Q: The target is a BMC domain-containing protein from Clostridium, with this sequence: MNKSIGIIETLGYTAALIAADMMLKMAYVDIVKIETIGSGLVSTIIEGDIESVKVALEVGAEAARSSGELIGIHSIAKPLLDLKHEVL

The starting nanobody, numbered sequentially like the target, is: QVKLEESGGGLVQAGGSLRLSCAASGSTSDIFGTGWFRQAPGKEREFVADIFSALGSTYYADSVKGRFTIYRDNYKNTVYLQMNSLKPEDTAVYYCNALLFSTMENYWGQGTQVTVSS

The predicted pose of the binder on its target:
Amino acid sequence: MNKSIGIIETLGYTAALIAADMMLKMAYVDIVKIETIGSGLVSTIIEGDIESVKVALEVGAEAARSSGELIGIHSIAKPLLDLKHEVL
Amino acid sequence: QVKLEESGGGLVQAGGSLRLSCAASGSTSDIFGTGWFRQAPGKEREFVADIFSALGSTYYADSVKGRFTIYRDNYKNTVYLQMNSLKPEDTAVYYCNALLFSTMENYWGQGTQVTVSS
């Protein structure tokens, strides 16, 4: 069964780790990847069913705002195998 | 598509209160979050508060914490901003914004004027 992909982007690795911790505690999602891009930009990629990803992105965004600068939130409600391959 | 209609703005004396309403129509089940931004003349638009749709988590700009409360009525598809202890610095056009989950696109209302006289 294919899973939805969620992406949260932060300015700061501390914000990304706090967001990831909260997402794992509050939602049934997996962390696929945490990727630093430079200049403090960090992308955290999660997967799970669509409702779990929605909850995760909500709690992750809240956590990121408390500890750093939230840059963006993305979702791929119906991820293709190609997208998962391209991201990973 | 989502359409947002703001209301509740007006003229109020410092220390007074107003409640803004943002009524959403269209693909409202796709709304990930709804928020308020404001723009004073000659200034950039700034974030005020938002509320997420899944759990109802809220977040506020430091300048309004403790004075403003954002909340939602899911039956009416309406998000409210209760503004208490208003200051002249709160004078601005207030815009409602909705972020859609499926596209991550933002939709904006036309804005409602809030004027706080001293």

A: All structures and binding effects discussed here come from computation rather than measurement.

Q: The first design makes A54I in the binder's CDR2 and F101L in CDR3. The starting nanobody has no reliable pose, so neither old residue has assignable contacts. Can this pair be regarded as beneficial for engaging the target?

A: No, it is predicted to be detrimental. The pose remains uncertain, so no contacts explain the drop. The start remains the running best.

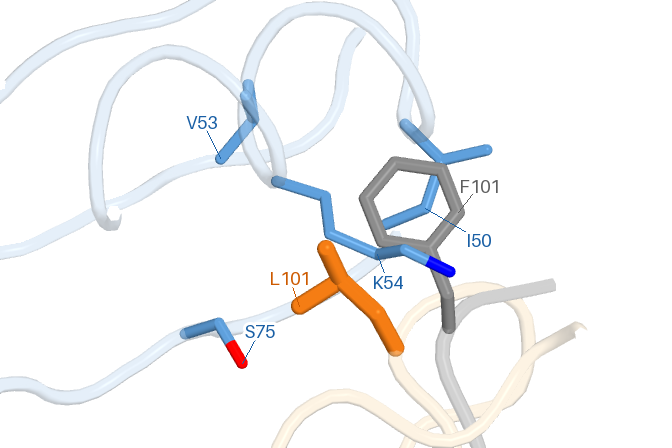
F101L near target I50, V53, K54 and S75, with the old binder overlaid on the new pose, the old side chain gray, the new one orange and target residues blue. Only one of the repeated predictions is pictured each time, with dashes for its possible hydrogen bonds; the text counts only contacts that most of the models share.

Q: F52R and G56H both alter the binder's CDR2, again at residues without known partners. After these mutations, how well does it bind?

A: Probably less well than before. An aromatic ring gives way to a positive charge and a flexible glycine gains a side chain, but without a dependable pose neither can be blamed.

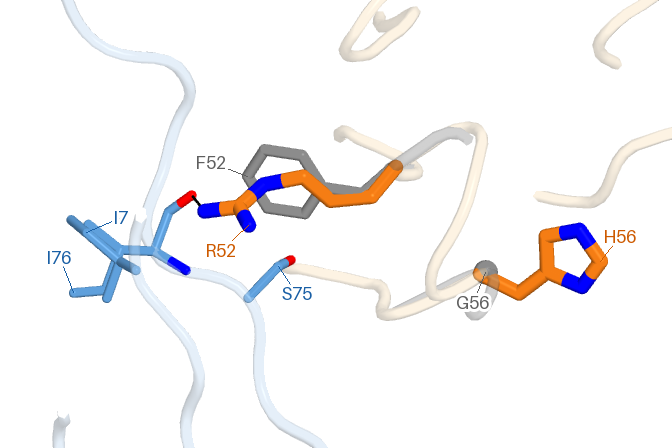
F52R and G56H with target I7, S75 and I76, the old binder overlaid on the new pose.

Q: How would binding shift if the starting binder took on L55R and G56D in that loop?

A: It would likely weaken. The neighboring residues become oppositely charged, and the model still cannot place the binder with confidence.

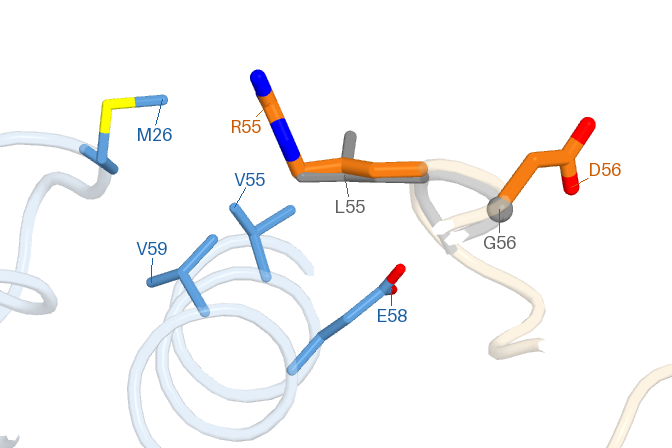
L55R and G56D with target M26, V55, E58 and V59.

Q: Next are F32Y in CDR1 and D50N in CDR2. Is this variant going to bind the target worse?

A: Yes, it is predicted to bind worse. Adding a hydroxyl and removing a negative charge are modest changes, and no trustworthy interface emerges to explain their effect.

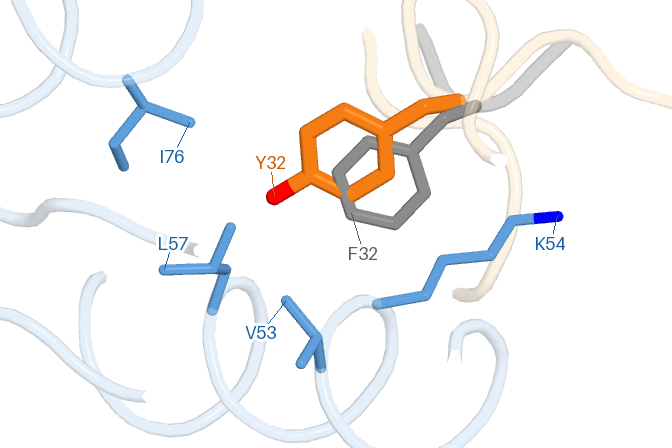
F32Y with target V53, K54, L57 and I76, the old binder overlaid on the new pose.

Q: Say what F101Y and M104Q, both in the binder's CDR3, do to the interaction.

A: They are predicted to loosen it. Both make the loop more polar, which could be costly against a hydrophobic surface, but the pose is too uncertain to confirm that.

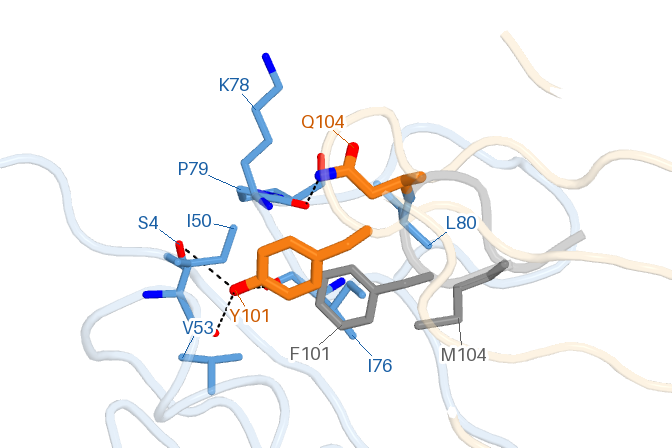
F101Y and M104Q amid target residues including I50, V53, I76 and P79.

Q: Can D50I with F52L, in the starting binder's CDR2, be regarded as beneficial?

A: No, the prediction is unfavorable. Aliphatic side chains replace an acid and an aromatic ring, and the binder still finds no settled position.

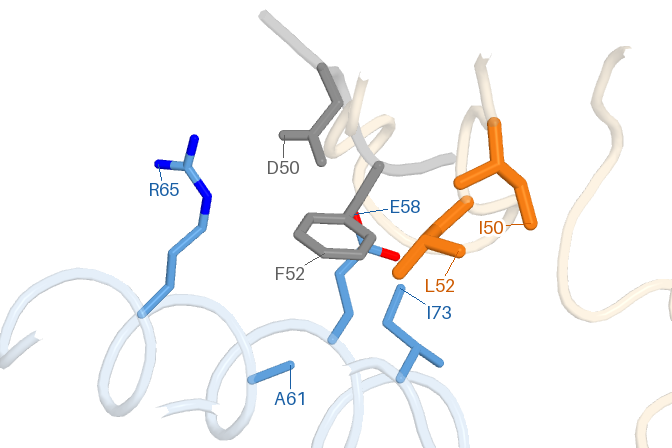
D50I and F52L with target E58, A61, R65 and I73.

Q: After D50G together with F101Y, how well does the binder bind?

A: Probably less well than the start, again with no credible pose. Asparagine, isoleucine and glycine at binder position 50 have each appeared in a design predicted to be weaker, though always beside another mutation.

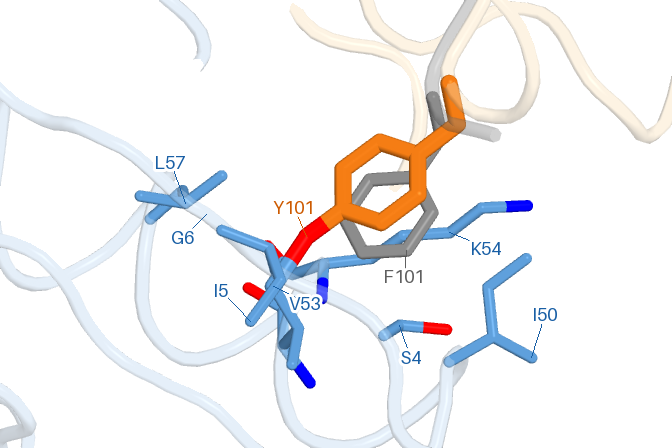
F101Y with target residues including I50, V53, K54 and L57, the old binder overlaid on the new pose.

Q: How would binding shift with S57A in CDR2 and F101M in CDR3?

A: It would likely weaken. The binder gives up a hydroxyl and trades a rigid ring for a flexible chain. Its placement stays unresolved, and so does the cause.

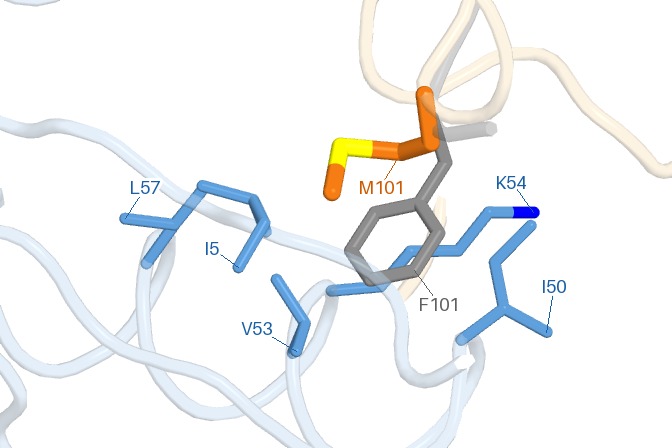
F101M with target I5, I50, V53, K54 and L57, the old binder overlaid on the new pose.

Q: Is the variant with G56N and F101L going to bind worse than the start?

A: Yes, the model expects worse binding and offers no firm pose. Leucine, tyrosine and methionine at binder position 101 have all come with setbacks, which hints, without isolating it, that phenylalanine is useful there.

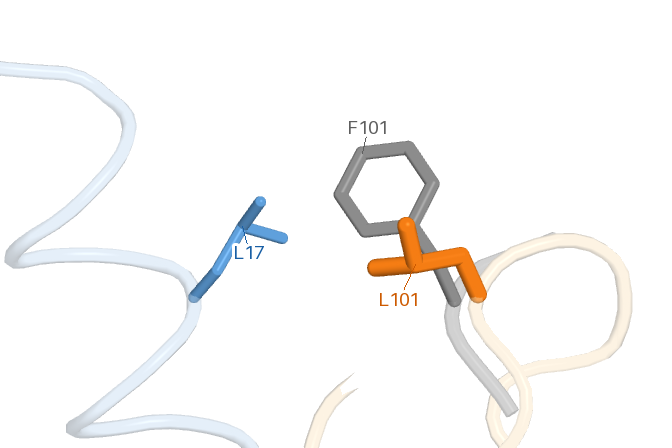
F101L with target L17, the old binder overlaid on the new pose.

Q: Say what F32Y in CDR1 and Y59R in CDR2 do to the interaction.

A: They probably loosen it, and there are no dependable contacts to say why. None of the mutations so far is carried forward.

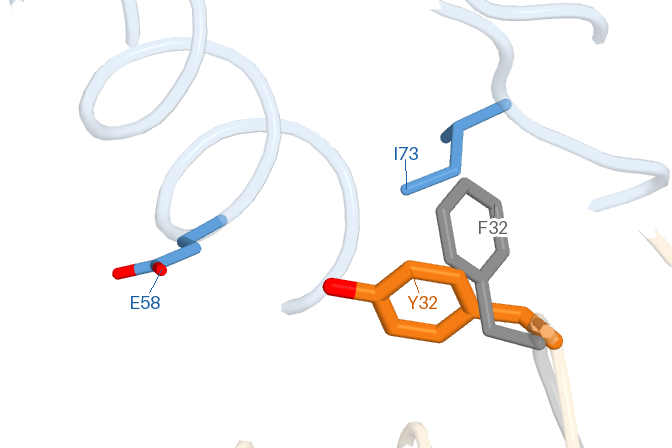
F32Y with target E58 and I73, the old binder overlaid on the new pose.

Q: Now A54I in CDR2 is paired with E105Q in CDR3, neither old residue having an established contact. Can this be regarded as beneficial?

A: Yes, it is predicted to be beneficial, and it becomes the running best. A confident pose appears. Binder I54 rests against K54 and V55 on a target helix and makes a backbone hydrogen bond with target E58, while binder Q105 has no lasting contact.

The larger hydrophobic side chain plausibly covers the valine and the lysine's carbon chain, and losing a negative charge might ease the approach to an acidic patch. Since A54I also appears in the unsuccessful design with F101L, it cannot take the credit alone.

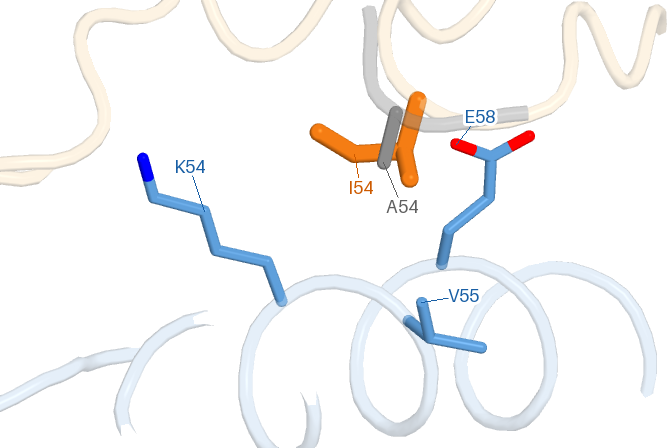
A54I with target K54, V55 and E58.

Q: That running best receives S29D and I54L. Binder S29, in CDR1, makes no steady contact, while I54 touches target K54, V55 and E58. How well does it bind afterward?

A: Probably far less well, and the pose becomes unreliable. Leucine branches farther from the backbone than isoleucine and may fit the helix poorly, but the added charge could also contribute. Neither mutation is kept.

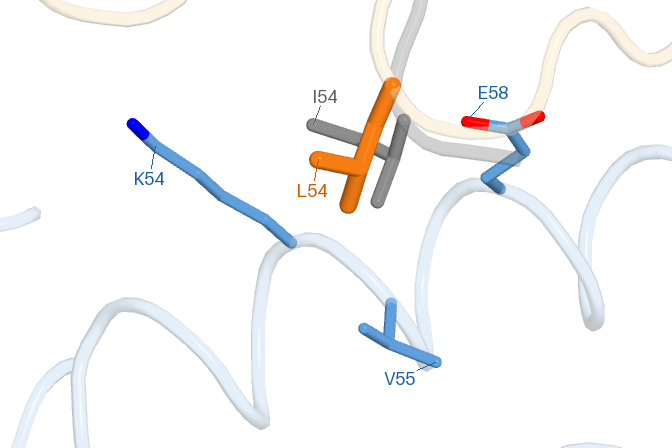
I54L with target K54, V55 and E58.

Q: Binder G56 has a backbone hydrogen bond with target E58, and binder M104 lies against the target strand at I73, H74 and S75. How would binding shift with G56R and M104L?

A: It would likely weaken sharply, with no clear pose remaining. Glycine may permit a loop shape that arginine strains, and branched leucine may follow the strand less easily than methionine. The running best stands.

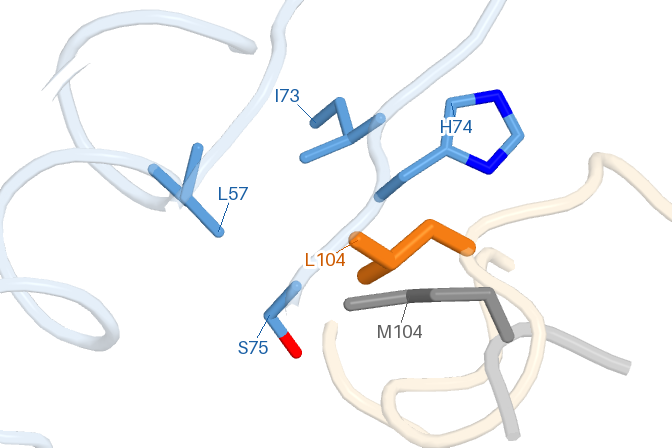
M104L with target L57, I73, H74 and S75.

Q: Binder F52 packs against target E58 and A61, and binder L55 meets E58 through packing and a backbone hydrogen bond. Is the F52K and L55R variant going to bind worse?

A: Yes, much worse by prediction, so it is set aside. The binder no longer has a defined position. Positive charges might seem suited to a glutamate, but the likely lesson is that this helix favors nonpolar packing beside those hydrogen bonds.

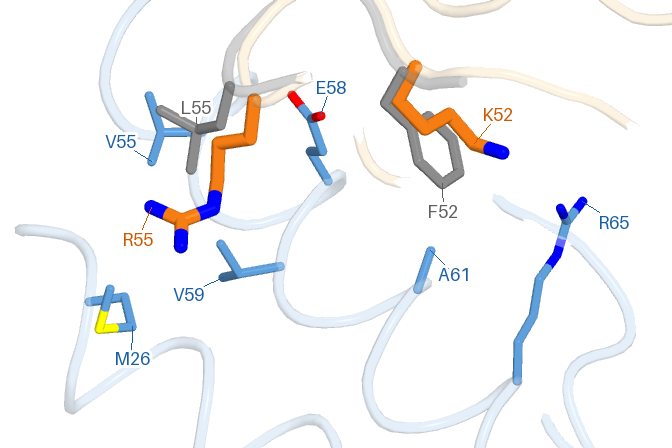
F52K and L55R with target residues including V55, E58, A61 and R65.

Q: Neither S29 nor G33 in the binder's CDR1 holds a steady target contact. Say what S29D and G33L do to the interaction.

A: They are predicted to tighten it greatly, giving a new running best. Neither new residue has a stable target partner. Elsewhere, binder F101 gains packing against target A77, and binder F32 loses its contact with target E58.

Leucine in place of glycine might stiffen CDR1 or support neighboring loops, though the contacts do not establish that. They do show that, with L33 and I54 present, the pose accommodates D29.

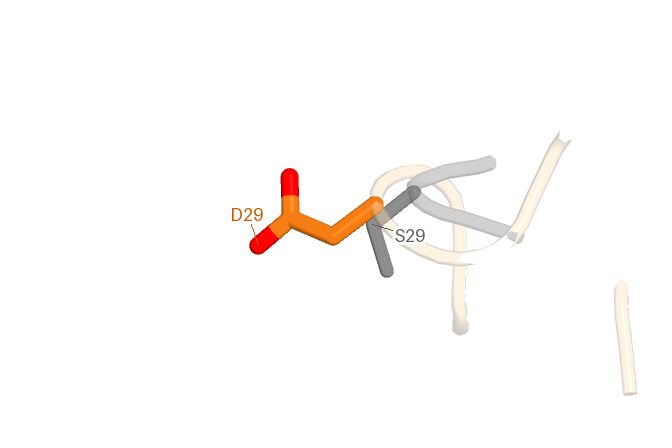
S29D, with no target residue close enough to be drawn.

Q: Binder F52 now packs against target E58, A61 and I73, and binder Y59 against target R65. Can F52M with Y59F be regarded as beneficial?

A: No, it is predicted to be strongly detrimental, and the pose loses its certainty. Methionine lacks the flat ring that spans helix and strand, while phenylalanine lacks tyrosine's hydroxyl. Either loss might matter, and both mutations are dropped.

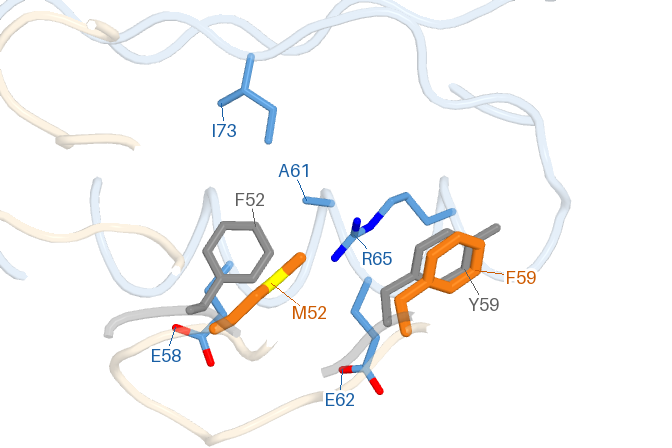
F52M and Y59F with target E58, A61, E62, R65 and I73.

Q: Binder D29 has no persistent contact, and binder I54 still packs against target K54 and V55, with its backbone bond to E58. After D29S and I54V, how well does the binder bind?

A: Probably better than before, and both mutations are kept. The restored S29 has no steady partner either. Binder V54 retains the K54 packing and E58 hydrogen bond but no longer packs against V55.

Valine, like isoleucine, branches next to the backbone, and its smaller size may let the loop settle more comfortably, although the mutations are not separated. Gaining without D29 also suggests that G33L matters more in the earlier CDR1 pair.

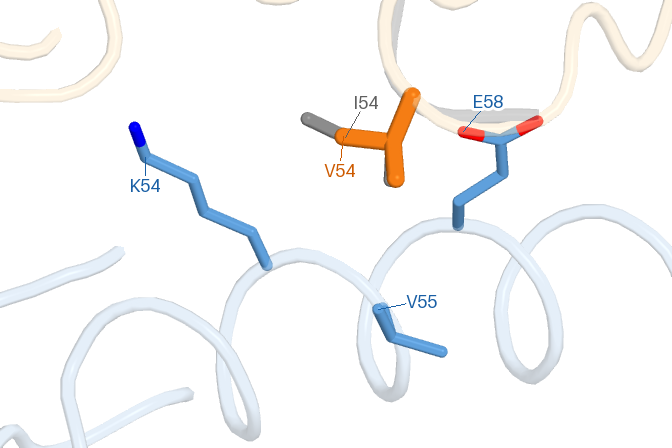
I54V with target K54, V55 and E58.

Q: Which design is best overall?

A: This last one, which differs from the start by G33L, A54V and E105Q. It has a confident modelled interface and is predicted to bind far better than the start. Its sequence is: QVKLEESGGGLVQAGGSLRLSCAASGSTSDIFLTGWFRQAPGKEREFVADIFSVLGSTYYADSVKGRFTIYRDNYKNTVYLQMNSLKPEDTAVYYCNALLFSTMQNYWGQGTQVTVSS

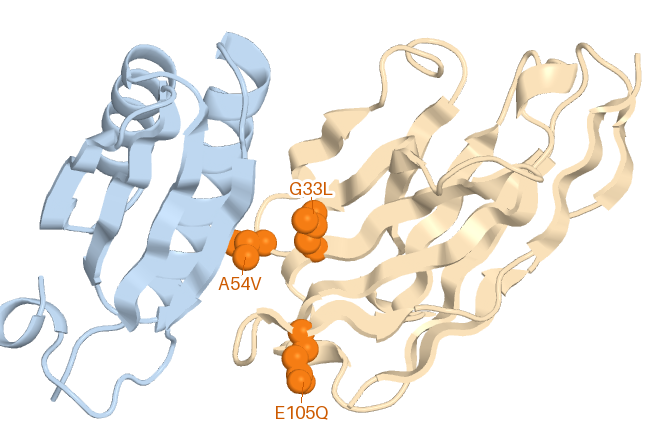
The whole final complex, with the target pale blue, the binder pale orange and side chains that differ from the start as orange spheres.

Q: What does this target want from a binder?

A: The predictions favor covering a helix and its neighboring strand with hydrophobic side chains, anchored by polar contacts. Target E58 is central. It makes backbone hydrogen bonds with binder V54, L55, G56 and S57, and another hydrogen bond with the side chain of S57. That stretch appears to suit a compact beta-branched residue at 54, a nonpolar one at 55, glycine at 56 and a small hydroxyl at 57.

Aromatic rings supply much of the packing. Binder F32 covers target K54, L57 and I73, and binder F52 covers target E58, A61 and I73. Binder F101 lies against target I50, V53, K54, S75 and A77, with a backbone hydrogen bond to S75. Flexible binder M104 follows target H74 and S75. Target R65 forms a salt bridge with binder D50 and packs against binder Y59, suggesting a need for an acid and an aromatic ring there.

The favored design also keeps L33 and Q105, whose contributions may be indirect. Because mutations always come in pairs, the cautions are inferences: the predictions argue against replacing the aromatic residues, removing the acid at binder position 50, putting leucine at 54 or 104, or adding positive charges to CDR2 simply because target E58 is nearby.